# Designing a minibinder against the phage-derived Gp49-like protein

The binder covers a lysine-rich surface of the phage-derived Gp49-like protein (DUF891) from Eubacteriales, spanning a helical face and the neighbouring strands and loops. Structures and outcomes alike are computed from modelled interfaces, not measured.

Target sequence: MLLKQIYTYCNESGVSQVLEFLKHSDDKIKKKFKYQLNILVAENRILCEPHVKHFIIERYRMFYEFRIKISKKIVRIIFCERDDNIVLLHAFYKHDKRDTEKALECALKIYEHLENDSLLPFQYLCEVMLK

Starting binder, 88 residues: MTPQEVIELVEEYAEMPEEILELIEILKQELAKATDPADRQSLEAAVDFLELTKDIDPSMEDPDDGGEPFTLASEIRFLARYLKMIAQ

Co-folded model of the target and the binder:
Amino acid sequence: MLLKQIYTYCNESGVSQVLEFLKHSDDKIKKKFKYQLNILVAENRILCEPHVKHFIIERYRMFYEFRIKISKKIVRIIFCERDDNIVLLHAFYKHDKRDTEKALECALKIYEHLENDSLLPFQYLCEVMLK
Amino acid sequence: MTPQEVIELVEEYAEMPEEILELIEILKQELAKATDPADRQSLEAAVDFLELTKDIDPSMEDPDDGGEPFTLASEIRFLARYLKMIAQ
């Protein structure tokens, strides 16, 4: 079985918006994310609805949305694939479709200049942060 | 209860997701008496995941969501996939 590696984008200051988002999210969101991510990686199944959605609109067809719904909160994490690995780009709380459109444009700016040295291995951080 | 038995029970309740609280109670009773580490791992994961899942508000719609909806049934089926992964 080929295991995918997970990375998160870090800006020029070394800060990962996704990691900071999850660090400040409540424990239920962190736990749910951990369970869903572990299956996504282990099964090598990137397109597994309802937990992952692939955007069909041409402008955003490189992006996927990791979907978490728990209690009254809707969390989304935009990601793409790079060299058969997963790269987490941007996380947000979704209240309406304008939140998604804003997140996709943010992710697109990151994607257009995405370089290997801006990637932090996420899998180790997830195990430490979420256990 | 063995990991395979936990998987089969969870899959059965995916067909009757309205009984999720009954499923949780059964698994908690089995966890309380389980001693084998693999049995406990499967039971603990199942209970923890279902406790998170029972709070999904089915009346809360995800705005402009073009994908498949989250349901109790889909979440219970997802748990079965997770349990199969850790039982390997």

Each round makes swaps in the template, the best design so far, and is judged against it. Swaps always refer to binder residues.

## The binder's long loop

Problem: How do the loop swaps D62->T and G67->L fare?

Solution: The pair ranks lower and is discarded. T62 keeps contact with target I74 but loses aspartate's salt bridges to target R67, R76 and K94. L67 leans on target K53 and R67, while binder E68 loses a backbone hydrogen bond. Neither swap can be blamed alone.

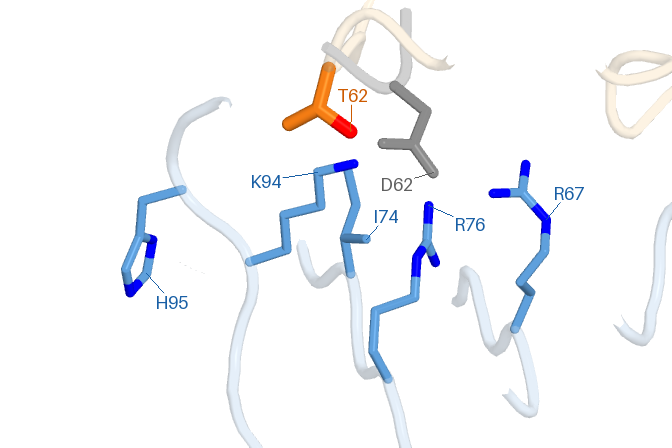
D62->T near target R67, I74, R76 and K94, with the old side chain gray, the new one orange and target residues blue. Dashes in these pictures mark polar contacts in a single prediction; the text follows the consensus of the predictions, so the two can differ.

Problem: What does I56->L do in the loop?

Solution: It is predicted to boost binding and enters the template. Isoleucine only grazes target K32 and K69, whereas leucine settles against K69. Branching farther from the backbone probably suits the lysine's hydrocarbon stem.

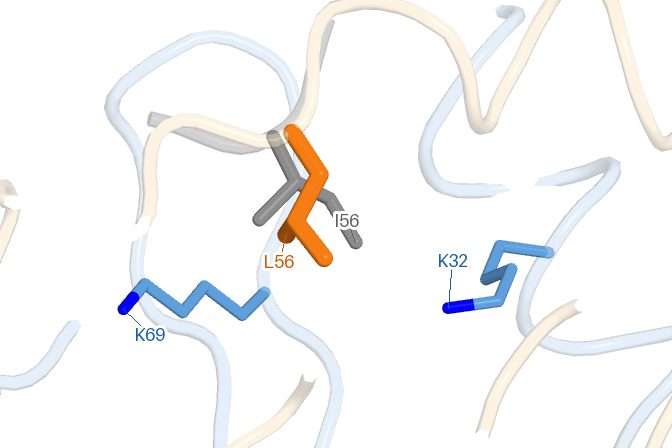
I56->L beside target K32 and K69.

## Helix 3 and the rest of the contact face

Problem: What follows from L52->Q in helix 3 and D65->Y in the loop?

Solution: The design comes out behind in the prediction. Q52 keeps target K28 and K31 but leaves Y35 and I70, plausibly because an amide suits that nonpolar patch poorly. Y65 trades a salt bridge with target R67 for packing and a hydrogen bond to target E49.

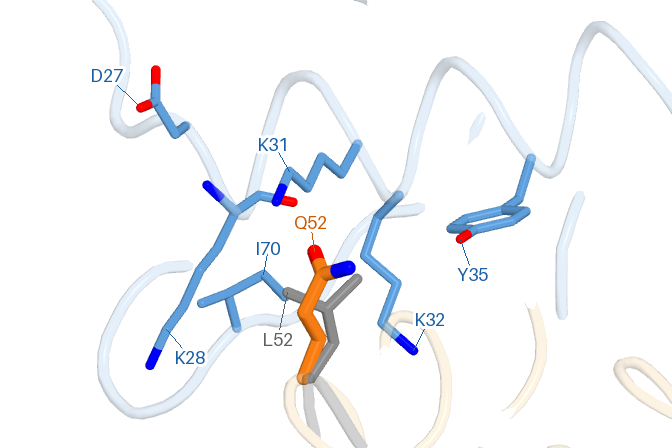
L52->Q among target K28, K31, Y35 and I70.

Problem: How do L52->M, the loop swap E68->G and the helix 4 swaps F78->Y and R81->Q combine?

Solution: They are predicted to be strongly deleterious. M52 keeps leucine's partners, but G68 loses target E49, Y78 loses target Y35 and L47, and Q81 gives up the salt bridge to target E43. These losses may add up.

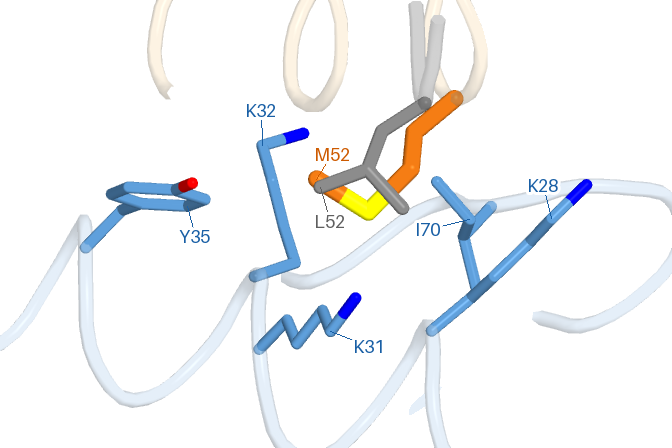
L52->M among target K28, K31, Y35 and I70.

Problem: What about D64->Y in the loop with E75->D in helix 4?

Solution: This pair is predicted to diminish binding. Position 64 touches target K97 either way. The shorter D75 still pairs with target K32 but loses the hydrogen bond to target H51, suggesting that reach matters.

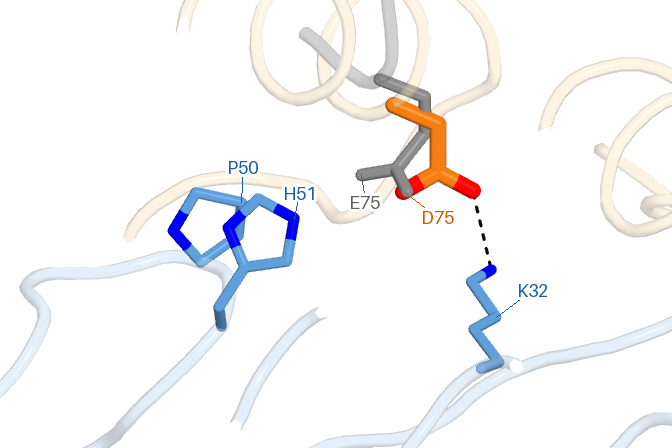
E75->D near target K32 and H51.

Problem: Where do L52->W and G67->R place the design?

Solution: It ranks far lower, despite new contacts from W52 to target K32 and from the new arginine to target E49. Binder D48 loses its hydrogen bond to target Y35, and E68 its backbone bond to target R67. The bulkier side chains may displace their neighbours.

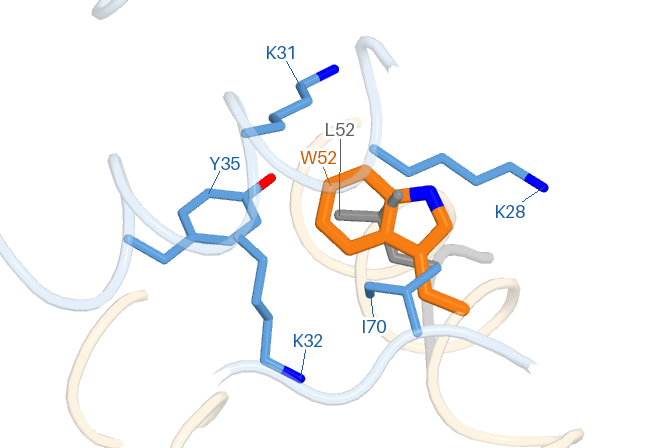
L52->W among target K28, K31, K32, Y35 and I70.

Problem: What is the effect of E68->Q with R81->Y?

Solution: The prediction puts it behind. Q68 preserves the backbone bonds while removing a negative charge beside target E49. Y81 loses the salt bridge to target E43 and only brushes target I39, making it the likelier cause.

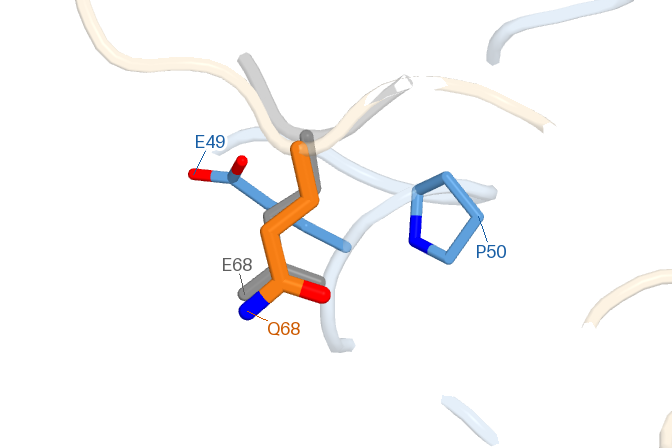
E68->Q beside target E49 and P50.

Problem: How does L52->I fare with the loop swap F70->L?

Solution: The pair ranks far higher and becomes the template. I52 exchanges target I70 for K32. L70 keeps target P50, H51 and K69 and exchanges R67 for I68, while binder T53 gains a hydrogen bond to target K32. Compact aliphatic side chains may seat better here, though the credit cannot be divided.

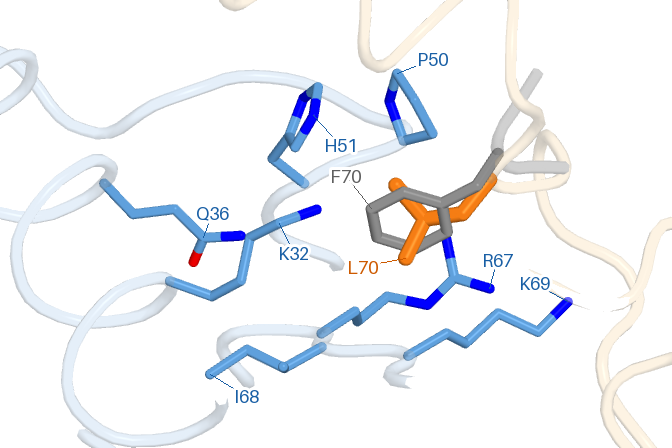
F70->L near target P50, H51, R67, I68 and K69.

Problem: What comes of the loop swaps M16->R and M60->E with D48->E and T53->V in helix 3?

Solution: Together they are predicted to be beneficial, and all are carried forward. The longer E48 keeps its bonds to target K31 and Y35 and adds packing against both. V53 replaces a hydrogen bond to target K32 with nonpolar contact. E60 loses packing with target K72 and I74 but keeps its backbone bond to K69, and its charge may suit these lysines. Position 16 has no lasting contact either way.

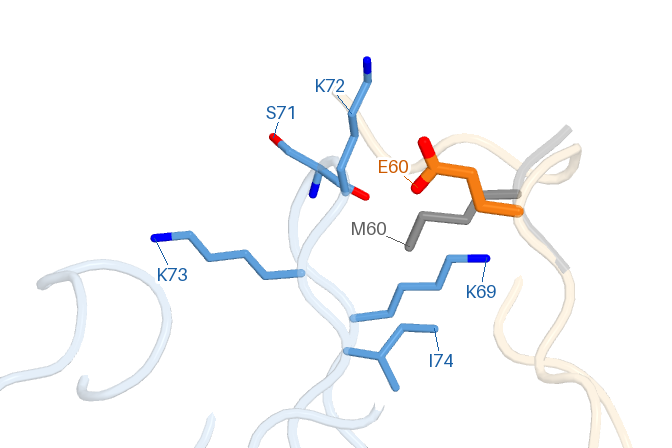
M60->E near target K69, K72 and I74.

Problem: How do E51->Q and V53->F in helix 3, D64->F in the loop and Y82->V in helix 4 perform?

Solution: They are predicted to destabilize the complex. Q51 loses a backbone bond to target K28, and F64 leaves target K94 and K97 for T100, giving up a salt bridge. F53 and V82 keep their predecessors' partners, so the lost polar contacts may matter more.

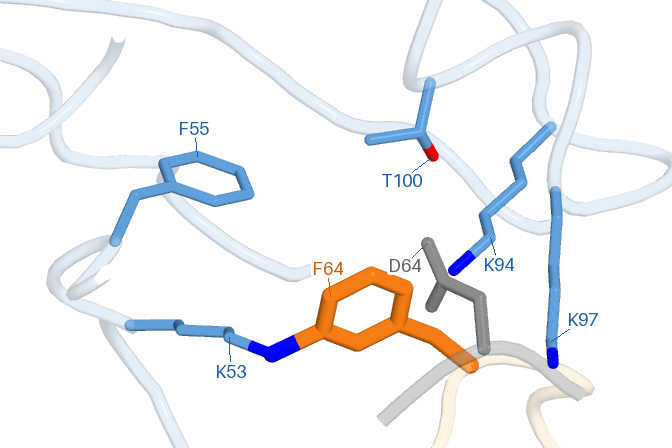
D64->F near target K94, K97 and T100.

Problem: What happens with E68->R and, in helix 4, S74->A?

Solution: The pair is predicted to be neutral, so the template stays. R68 loses contact with target P50 but keeps both backbone bonds, to target E49 and R67, which probably explains why charge reversal is tolerated. Position 74 remains marginal.

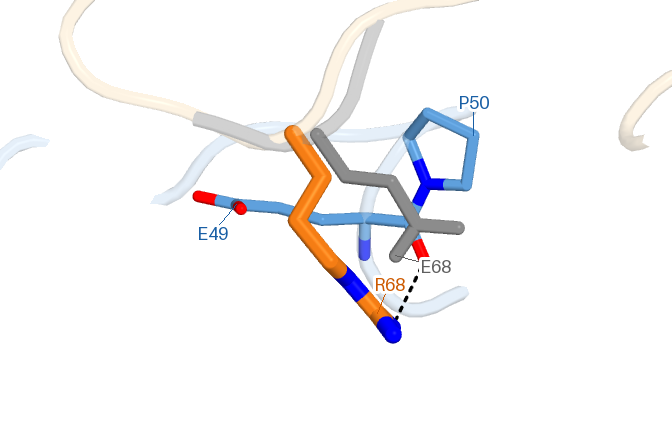
E68->R beside target E49 and P50.

## Helix 4 and the adjoining loop

Problem: What does R81->F do alone?

Solution: It ranks lower. Phenylalanine still touches target I39 and avoids a like charge near target R45, but cannot pair with target E43. Some distant polar contacts also vanish. All three replacements of R81 lose the E43 bridge and fall behind, suggesting that it matters.

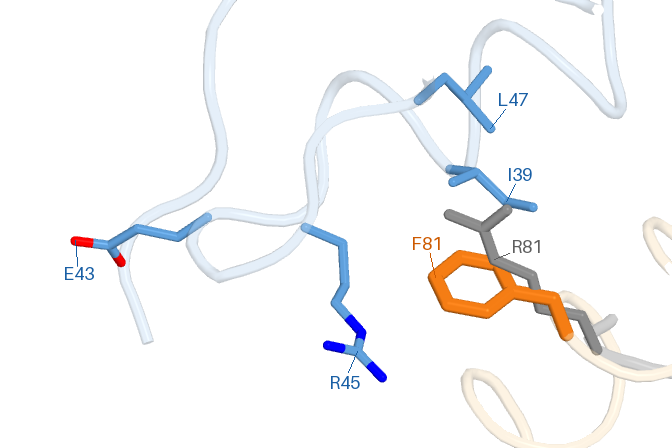
R81->F near target I39, E43 and R45.

Problem: How do E60->K and E75->L compare with the template?

Solution: They come out behind in the prediction. K60 keeps the backbone bond to target K69 but brings positive charge toward lysines. L75 loses both the salt bridge to target K32 and the hydrogen bond to target H51. Either change could contribute.

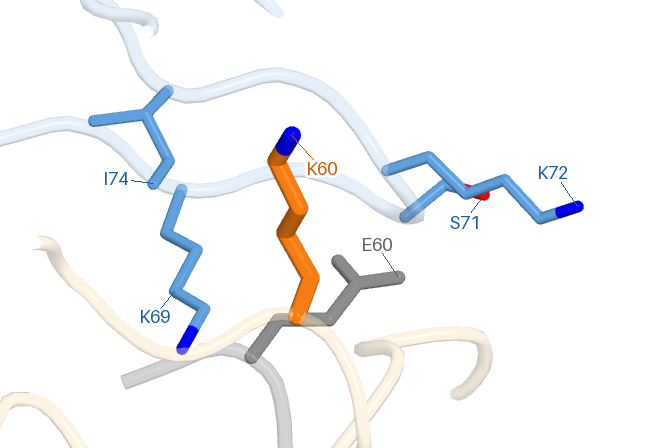
E60->K near target K69 and K72.

Problem: What results from D55->N and E68->I in the loop with E75->A and Y82->H in helix 4?

Solution: The design ranks far lower, and the model cannot place it reliably, so its contacts are unknown. Three acids disappear opposite a basic surface, including the partner of target K32, as does the tyrosine against target Y35 and I39. Any explanation is tentative.

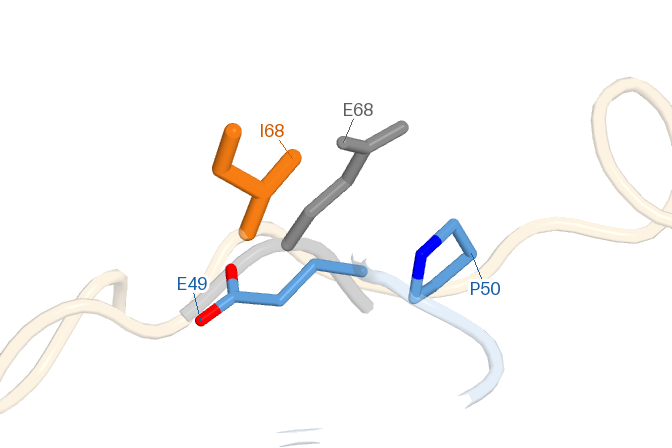
E68->I near target E49 and P50, with the variant laid onto the earlier design's pose.

## The loop and its junction with helix 3

Problem: What does D62->Q do alone?

Solution: It is predicted to be neutral and is not kept. Q62 loses the salt bridges to target R67, R76 and K94, while binder E61 gains one to target K69. The contacts do not fully explain this tolerance, but the bridges from D62 appear dispensable.

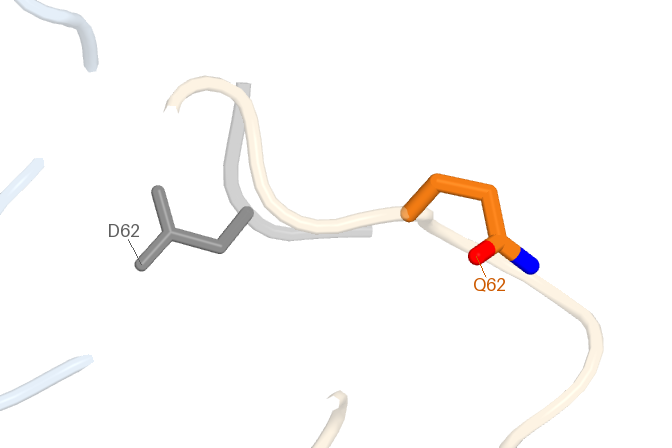
D62->Q, with the old binder laid onto the new pose and no target residue close enough to draw.

Problem: How does L56->Y fare with S74->A?

Solution: The design ranks about level, leaving the template unchanged. Tyrosine rests against target K69 as leucine does, and A74 only skims target P50 and H51. A ring apparently covers the lysine stem adequately too.

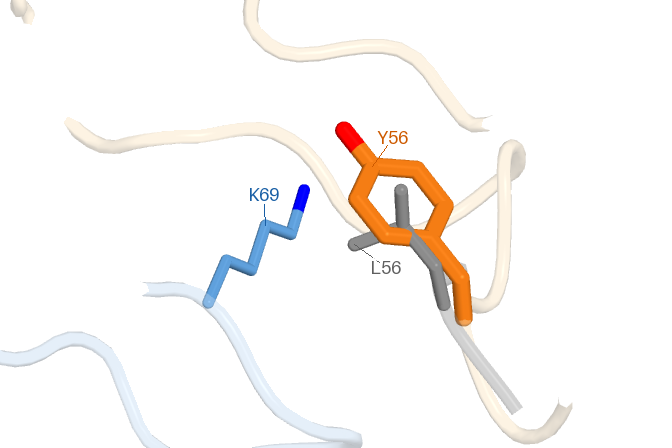
L56->Y beside target K69.

Problem: What follows from A45->N and F49->V in helix 3 with E60->D and L70->Q in the loop?

Solution: They are predicted to destabilize the complex greatly. D60 trades its backbone bond to target K69 for a salt bridge to K72, and Q70 gains hydrogen bonds but loses packing with target H51, R67 and I68. V49 leaves target K32, while binder positions 45 and 48 both lose target Y35. The new polar bonds seemingly cannot repay these losses.

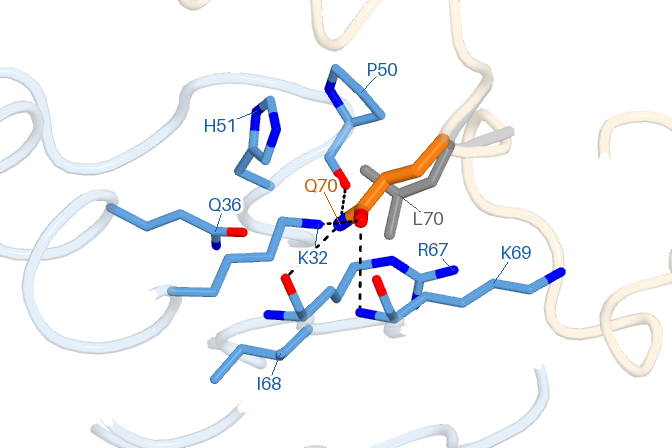
L70->Q near target K32, P50, H51, R67, I68 and K69.

## What the target wants

The best design is the template from round 9, which ranks far higher than the start and has a confidently predicted interface. It carries M16->R, D48->E, L52->I, T53->V, I56->L, M60->E and F70->L.

Final binder: MTPQEVIELVEEYAERPEEILELIEILKQELAKATDPADRQSLEAAVEFLEIVKDLDPSEEDPDDGGEPLTLASEIRFLARYLKMIAQ

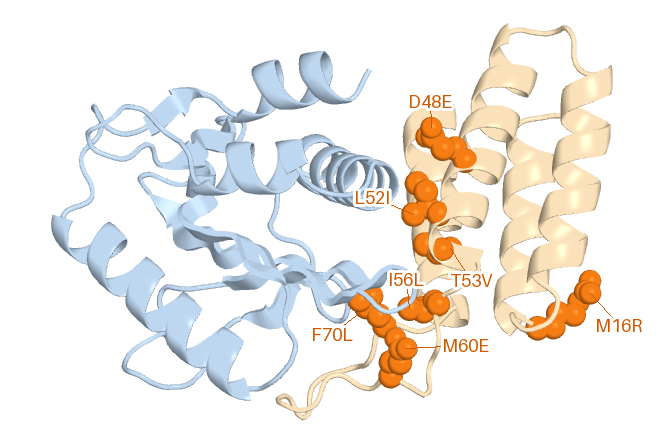
The whole final complex, with the target pale blue, the binder pale orange and side chains that differ from the start as orange spheres.

The predictions favor nonpolar cover for the target's helical face and lysine stems. Binder F49, I52 and V53 gather around target K32, F49 and Y82 meet target Y35, and F78, Y82 and M85 cover target I39. In the loop, they favor leucine or tyrosine at 56 against target K69, and leucine at 70 against target P50 and H51.

They also favor long charged side chains at particular sites: E48 for target K31 and Y35, E75 for target K32 and H51, and R81 for target E43. Binder position 68 bonds through its backbone and accepts either charge, while 62 tolerates glutamine.

Replacing R81 with an uncharged residue is the clearest thing to avoid. On evidence from combined swaps only, the predictions also disfavor shortening or neutralizing E75, glutamine at 52 or 70, tryptophan at 52, large side chains at 67 and aromatics at 64.